The target was a NUDIX domain-containing protein.

Target sequence: MKEIHKIVAIVVRDNMLLMVRKVGKDIWTSLGGKPEAGETEEEALLREIQEEVHCGGRVIRKLGDFSAPAVFDDAIVKLSAYLVELDGEPKLDDPELEECAFIPKDYKEKGIKLPPSLEDEILPFLVGEKLLDW

Starting minibinder sequence: QQIVLNENGIIVIRNPTPPKEREVQILQHQRRRRLRRIRRGRRPEEDETEEDELPVEYYRRVLGPGPDLRAALRTRRRIRNLGRQ

Structure prediction before any mutation:
């Protein structure tokens, strides 16, 4: 089984979590991506944020490393998650992205699907740390 | 970009260009990312993953038969070969 390492941004505003949805997918994911050679994790994250939503940001702190089965591949996803504050409003600038939204507490009732790494690992952590009141 | 209330009752920022009109741009974006990985050499994630990769059927539909399709599939295969190491 392969291991995939991604760096992800956790952006919280108004008790909601910033998520994006790619073309052709019905599941939402965090901003972020794989590090490239020679990048620190924070450098990779800020590059992905700029590419995906044309926005600057400030990394506040690392939240931790989390893992879960990948949704689309036979792989384990290792996520290094960082708390990030965006400079302004996200603007979709990646042709692979279809939608971007701050997801509310009742996302399940609203038909939004989130990956296991977020639902089973990161969300409970954010609630426990009182970064989300969900 | 468009700010809309989607079918799920959530206010979303939506890409204003329909996906069908963006298909070539999507594949060009993917190809640029793959080529960037090749040019940068070996990385901690040397094995290729298909997590965010578009299926071959999508490439065939968007590009049609011809040199563009063959080039795109060659780039896809080169990433797999680098990840084999």
């Amino acid at each position: 089984m392969k291991e995939i390492h991604k760096i992800v941004a956790i952006v919280v505003r108004d008790n909601m979590l910033l998520m994006v949805r790619k073309v052709g997918k019905d599941i939402w994911t965090s901003l972020g991506g794989k590090p490239e050679a020679g990048e620190t994790e924070e450098e990779a994250l800020l590059r992905e944020i700029q590419e995906e939503v044309h926005c600057g940001g400030r990394v506040i702190r690392k939240l931790g490393d989390f893992s879960a089965p990948a949704v689309f591949d036979d792989a384990i996803v290792k996520l290094s998650a960082y708390l990030v504050e965006l400079d302004g409003e996200p603007k979709l600038d990646d042709p692979e992205l279809e939608e971007c939204a701050f997801i509310p507490k009742d996302y399940k009732e609203k038909g939004i699907k989130l990956p296991p790494s977020l639902e089973d690992e990161i969300l409970p952590f954010l609630v426990g740390e009182k970064l989300l009141d969900w | 970009q468009q700010i809309v209330l989607n079918e799920n009752g959530i206010i979303v920022i939506r890409n204003p260009t329909p996906p069908k009109e963006r298909e070539v741009q999507i594949l060009q974006h993917q190809r640029r990312r793959r080529l960037r990985r090749i040019r940068r050499g070996r990385r901690p994630e040397e094995d290729e993953t298909e997590e965010d990769e578009l299926p071959v059927e999508y490439y065939r539909r968007v590009l049609g038969p011809g040199p563009d399709l063959r080039a795109a599939l060659r780039t896809r295969r080169r990433i797999r070969n680098l990840g084999r190491q």

Every structure and every effect on binding described here came from computation, not from experiment.

Round 1 applied Ile10Phe/Glu51Lys to the starting binder. Ile10, on its second strand, rested against target Pro104, Lys110 and Ile112, while its loop residue Glu51 only grazed the target. The pair was predicted to diminish binding and was dropped. In a shifted pose, Phe10 traded target Pro104 for Ala101, and Lys51 lay near target Lys2. Repulsion between the lysines may have contributed.

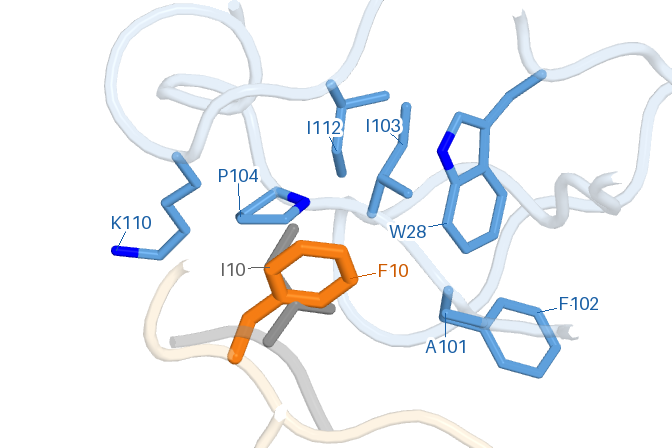
Ile10Phe near target Ala101, Pro104, Lys110 and Ile112, with the old side chain gray, the new one orange and target residues blue. Here and below, any dashes link polar atoms that lie close in one sampled model; the description keeps to bonds found in a majority of the models.

Round 2 combined Ile10Arg/Arg33Met/Arg36Val. Ile10 occupied the patch around target Pro104; on the binder's first helix, Arg33 formed a salt bridge with target Glu96, and Arg36 with target Glu36 and Glu51. This variant came out far behind the start in the prediction. It could not be placed reliably, but removing complementary charges while adding one at a hydrophobic contact was a plausible cause.

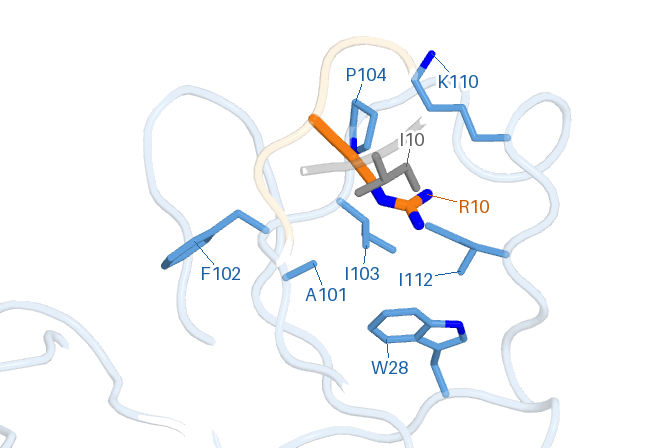
Ile10Arg beside target Pro104, Lys110 and Ile112.

Round 3 altered the binder's long loop with Glu45Pro/Glu48Asp/Asp52Pro. Glu45 had no stable partner, the Glu48 backbone hydrogen-bonded to target Lys2, and Asp52 paired with target Lys6 and Lys22. The prediction put the variant behind. Pro45 reached target Lys34, but Asp48 lost the hydrogen bond and Pro52 made no lasting contact. Taking an acid away from the lysines probably hurt.

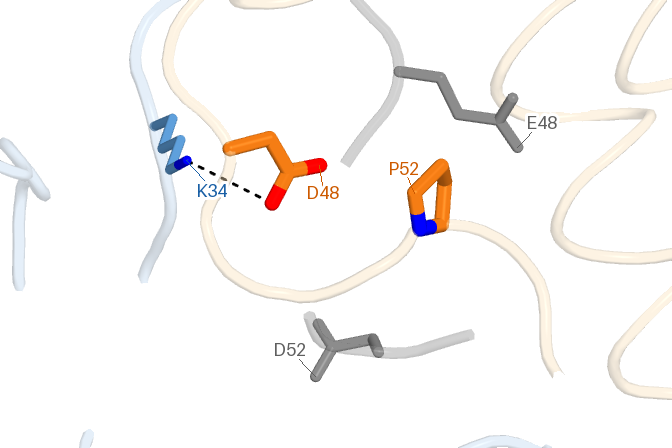
Asp52Pro and Glu48Asp near target Lys34, with the old binder overlaid on the new pose.

In round 4 came Gln2Arg/Gln25Arg/Thr49Ile. Gln2 had no regular contact, helical Gln25 leaned on target Pro95, and Thr49 in the long loop touched target Ile4. Binding was predicted to diminish, so the start remained the current lead. No trustworthy pose emerged to explain why.

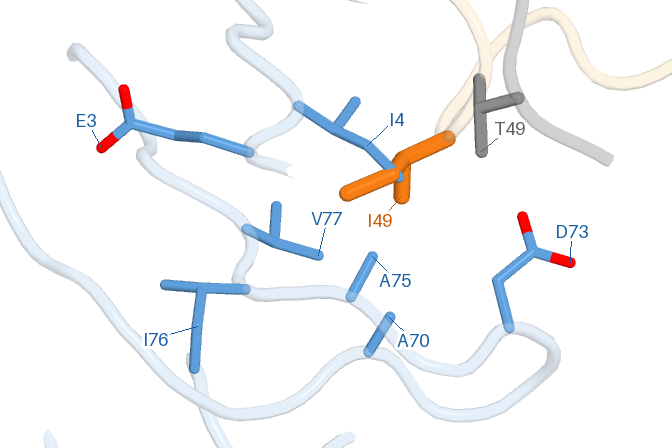
Thr49Ile, overlaid on the earlier pose, near target Ile4, Asp73 and Val77.

Round 5 introduced Asn6Lys/Thr49Tyr/Asp52Tyr. Asn6, on the first strand, skimmed target Trp28 and Glu99; Thr49 met target Ile4, and Asp52 bridged target Lys6 and Lys22. The set came out behind in the prediction. Its placement was uncertain, though bulky rings may have been poor replacements for small polar loop residues.

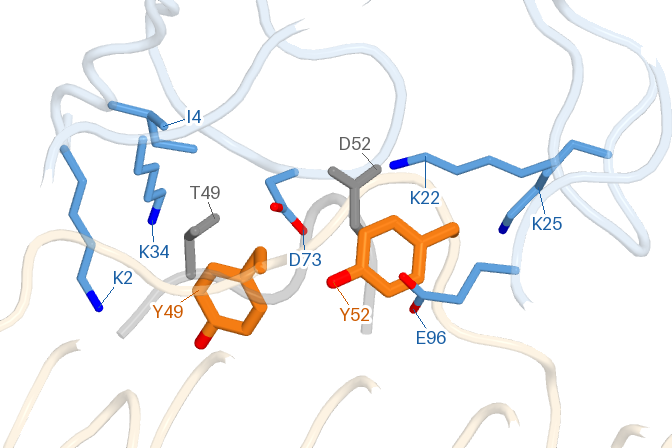
Thr49Tyr and Asp52Tyr among target Ile4, Lys22, Lys25 and Asp73.

Round 6 tested Gln1Tyr/Arg14Tyr. Gln1 lay against target Lys91 and hydrogen-bonded to the neighboring Leu92 backbone, while Arg14, on the second strand, paired with target Glu99. These substitutions were predicted to diminish binding and were set aside. The pose was unreliable, but tyrosine's inability to form a salt bridge offered one possible reason.

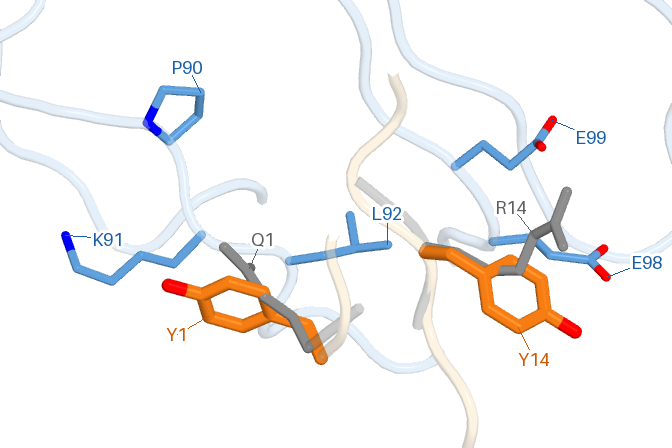
Gln1Tyr and Arg14Tyr with target Lys91, Leu92 and Glu99.

Round 7 brought Ile11Pro/Arg42Gln/Leu54Val. Strand residue Ile11 brushed target Ala101, loop residue Arg42 brushed target Ala37, and Leu54 had no steady partner. The combination was predicted to boost binding and became the current lead. Gln42 hydrogen-bonded to the backbone of target Ala37, and the pose moved, bringing binder Asn6 onto target Glu99 and binder Arg22 onto target Pro95. The gain may have reflected this reseating, with no single substitution separable as its cause.

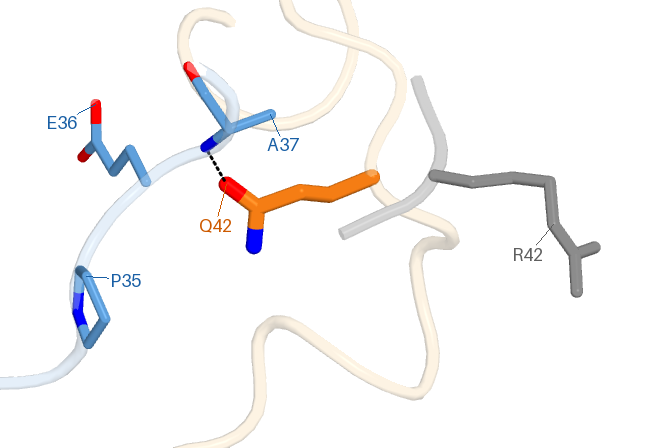
Arg42Gln beside target Pro35, Glu36 and Ala37.

Round 8 added Asn6Tyr/Asp47Gln. Asn6 now hydrogen-bonded to target Glu99, and loop residue Asp47 lay at the edge of target Lys34. The variant came out ahead in the prediction, and both substitutions were carried forward. Tyr6 had no stable target contact and Gln47 stayed peripheral, but the pose shifted again: binder Gln2 replaced Gln1 against target Lys91, and binder Asn8 engaged target Lys110. The benefit therefore seemed indirect.

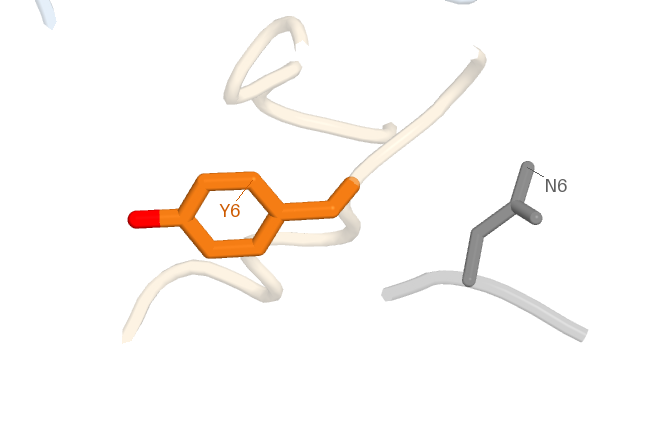
Asn6Tyr, with the old binder overlaid on the new pose and no target residue near enough to draw.

Round 9 made the single substitution Glu23Val, at a first-helix position with no persistent target contact. It was predicted to boost binding and joined the current lead. Binder Val23 also stayed clear of the target, and some packing disappeared elsewhere, including that of binder Ile13 on target Leu92. The contacts did not explain the gain.

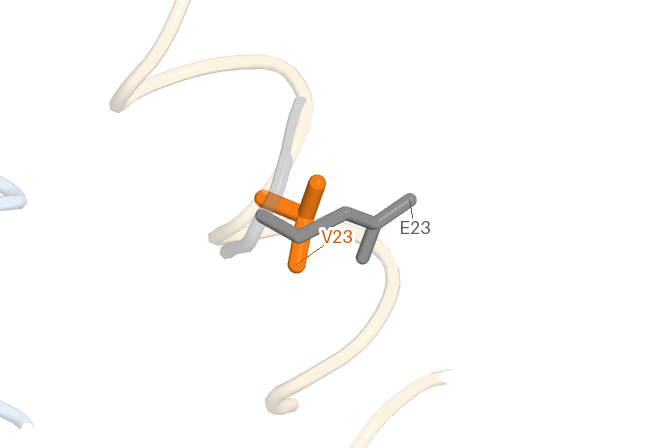
Glu23Val, with no target residue close enough to show.

Round 10 tried Ile26His/Glu53Tyr/Val54Tyr. Helical Ile26 covered target Pro95 and Glu96, the Glu53 backbone bonded to target Lys25, and Val54 sat against target Val23 and Glu96. In the prediction this variant fell far behind. His26 lost target Pro95, and although Tyr54 hydrogen-bonded to that proline's backbone, the loop shed backbone bonds to target Lys25 and Asp73. Poorer helix packing, a dislodged loop or both could have been responsible.

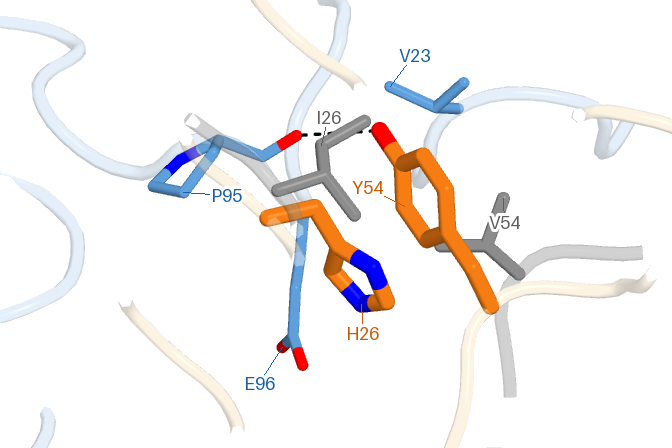
Val54Tyr and Ile26His around target Val23, Pro95 and Glu96.

Round 11 examined Ile13Asn/Gln25Arg/Thr49Asn. Strand residue Ile13 touched target Cys100 and paired with its backbone, Gln25 met target Pro95, and Thr49 met target Ile4 and Asp73. Predicted binding was about the same, so the current lead stood. Asn13 kept the backbone bond, Arg25 kept its packing, and Asn49 held target Ile4 while bonding to target Lys34. Position 13 apparently worked mainly through its backbone.

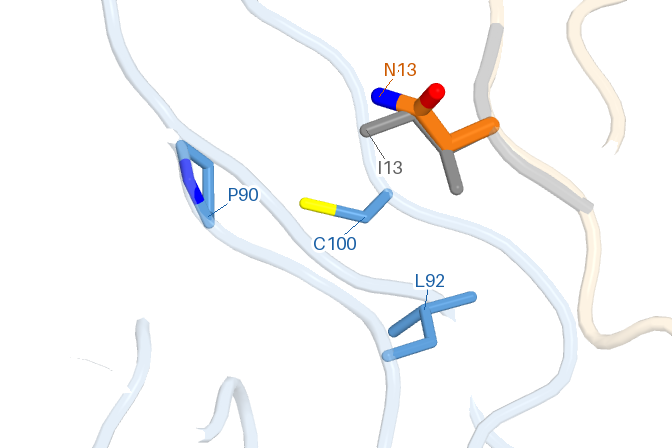
Ile13Asn near target Pro90, Leu92 and Cys100.

Round 12 turned to Glu50Asp/Glu51Arg. Both loop glutamates touched target Phe72 and made backbone hydrogen bonds to target Lys25 and Asp73; binder Glu51 also paired with target Lys6. The variant came out level in the prediction and was not kept. Asp50 largely disengaged, while Arg51 retained target Lys25 and Phe72. Reduced repulsion from target Asp73 may have offset the lost contacts.

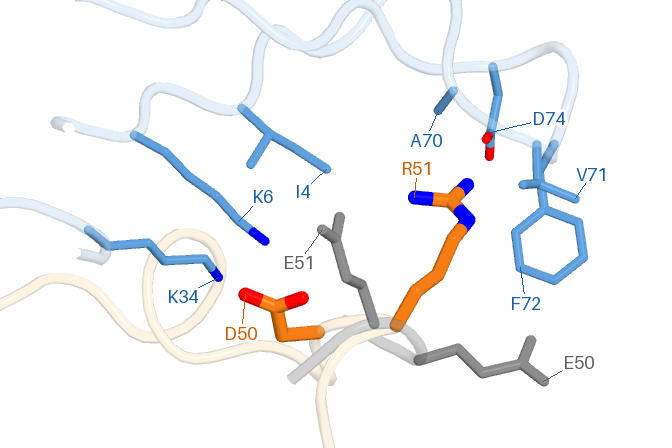
Glu51Arg and Glu50Asp with target Lys6, Lys34 and Phe72.

Round 13 consisted of Gln2Asp/Ile26His/Asp52Gln. Gln2 touched target Lys91 and bonded to the adjacent Leu92 backbone, Ile26 covered target Pro95 and Glu96, and Asp52 bridged target Lys6, Lys22 and Lys34. Binding was predicted to diminish sharply. Asp2 lost the hydrogen bond and Gln52 lost the salt bridges. His26 kept its neighbors, but binder Arg22 and Arg33 no longer paired with target Glu98 and Glu96. Weaker charge pairing seemed a likely cause, though no one substitution could be blamed.

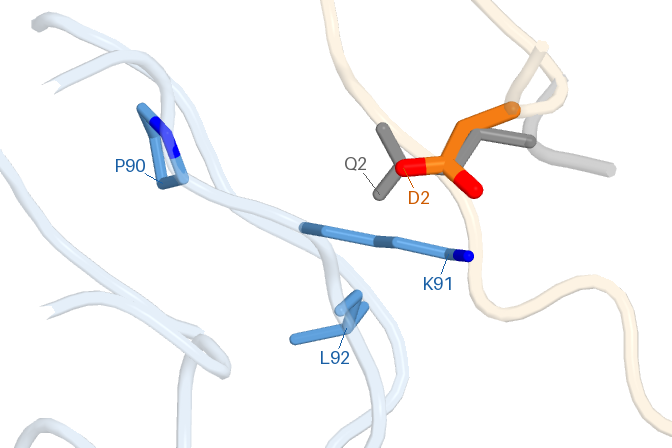
Gln2Asp beside target Pro90, Lys91 and Leu92.

In round 14, Ile10Met/Tyr58Val changed the strand residue lying on target Pro104 and Lys110 and a second-helix residue lying on target Val23 and Gly24. The prediction hardly moved, and neither was retained. Met10 additionally reached target Ile103 and Ile112, whereas Val58 lost target Gly24. Flexible, nonpolar methionine may have fitted better than phenylalanine or arginine had, although each came with different companions.

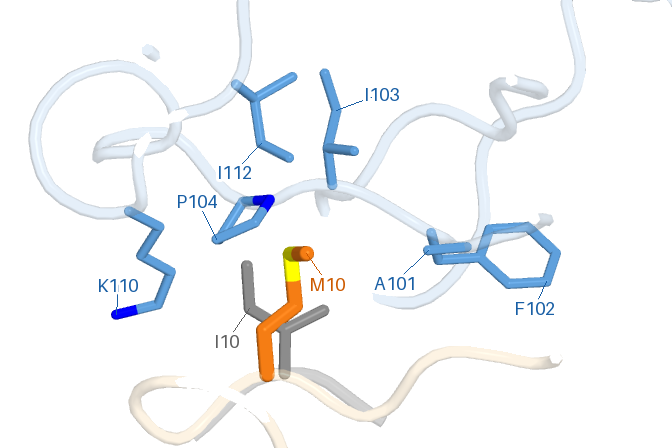
Ile10Met against target Ile103, Pro104, Lys110 and Ile112.

Round 15 made the substitutions Ile13Leu/Gln47Ser/Glu50Ile. Ile13 paired with target Cys100, Gln47 grazed target Lys34, and Glu50 contacted target Lys25, Phe72 and Asp73. The result was a near tie in the prediction, leaving the current lead in place. Leu13 added packing with target Leu92, and the Ser47 backbone bonded to target Lys34. Leu13 and Ile50 preserved their backbone bonds, which probably explained the tolerance.

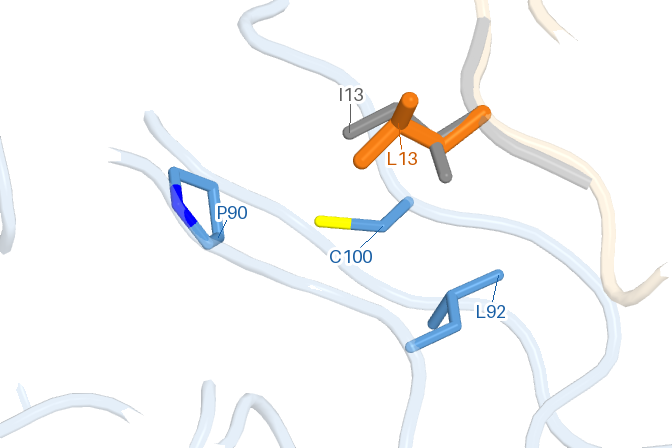
Ile13Leu near target Pro90, Leu92 and Cys100.

Round 16 changed consecutive loop residues with Glu51Asp/Asp52Glu/Glu53Lys. Binder Glu51 paired with target Lys6, Asp52 with target Lys6, Lys22 and Lys34, and the Glu53 backbone with target Lys25. Predicted binding held steady, and the set was not adopted. Asp51 kept its salt bridge, Glu52 paired only with target Lys34, and Lys53 kept the backbone bond. Preserving acids near the target's lysines was apparently enough.

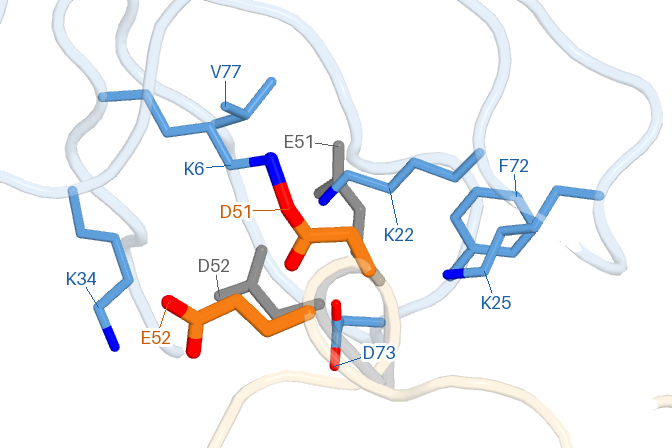
Glu51Asp and Asp52Glu among target Lys6, Lys22, Lys25 and Lys34.

Round 17 applied Gln2Arg/Gln25Arg, replacing the glutamine on target Lys91 and Leu92 and the one on target Pro95. This pair ran even with the current lead in the prediction and was left out. Both arginines preserved the packing, presumably through their long carbon chains, although Arg2 lost the hydrogen bond. That cast suspicion on Thr49Ile in round 4, albeit in a different background.

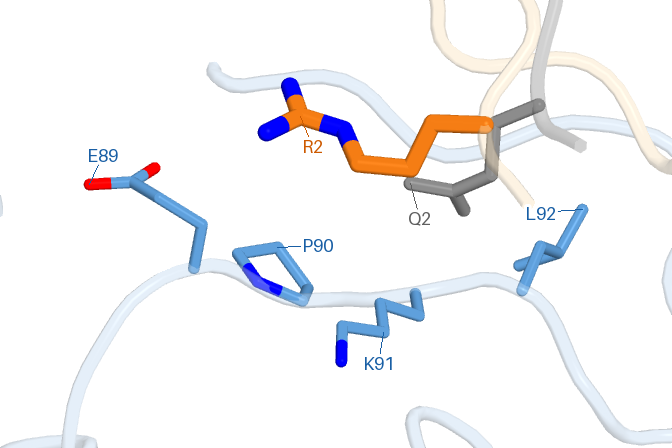
Gln2Arg beside target Glu89, Lys91 and Leu92.

Round 18 used Gln47Asp to restore the starting residue at a position that only skimmed target Lys34. No appreciable change in binding was predicted, and Gln47 stayed. Asp47 was just as peripheral, suggesting that Asn6Tyr had supplied most of the gain in round 8.

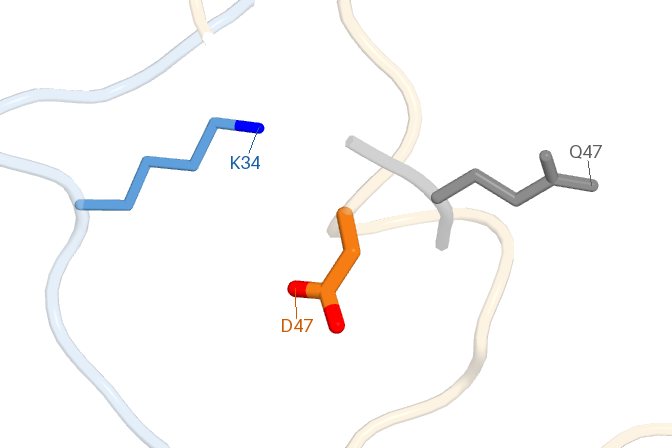
Gln47Asp near target Lys34.

The best design overall was the lead from round 9, carrying Asn6Tyr/Ile11Pro/Glu23Val/Arg42Gln/Asp47Gln/Leu54Val. It came out far ahead of the start in the prediction, with a confidently modelled interface.

Final sequence: QQIVLYENGIPVIRNPTPPKERVVQILQHQRRRRLRRIRRGQRPEEQETEEDEVPVEYYRRVLGPGPDLRAALRTRRRIRNLGRQ

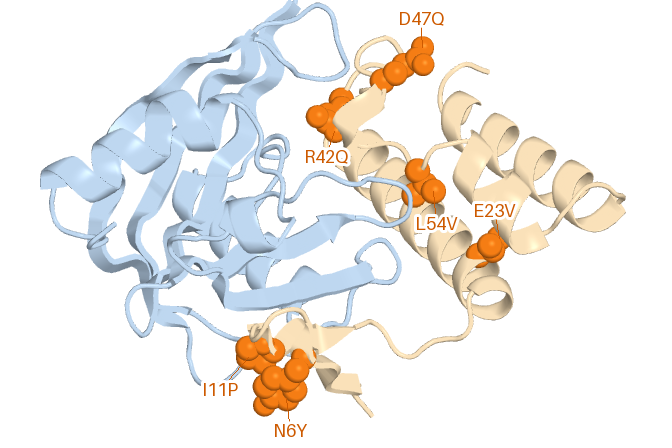
The final complex, with the target pale blue, the binder pale orange and side chains that differ from the start as orange spheres.

The predictions favored a binder that engaged this target with a strand, a helix and a loop. Along the strand, they favored a nonpolar, nonaromatic residue such as isoleucine or methionine at position 10, arginine at 14 facing target Glu99, and backbone pairing from 13 and the nearby 15 to target Cys100 and Glu98. On the helix, they favored isoleucine at 26 against target Pro95, with arginines at 22, 33, 36, 37 and 40 facing target glutamates. In the loop, they favored a small polar residue at 49, an acid at 52 among the target's lysines, and compact valine at 54. Tyr6 and Val23 of the binder also seemed worth keeping, despite lacking steady target contacts.

Binder positions 13, 25, 47 and 50 tolerated different side chains. The predictions argued against histidine at 26, a neutral residue at 52, tyrosines in the long loop, and removal of arginines facing the target's acids. Those warnings all came from combined substitutions, so each remained an inference.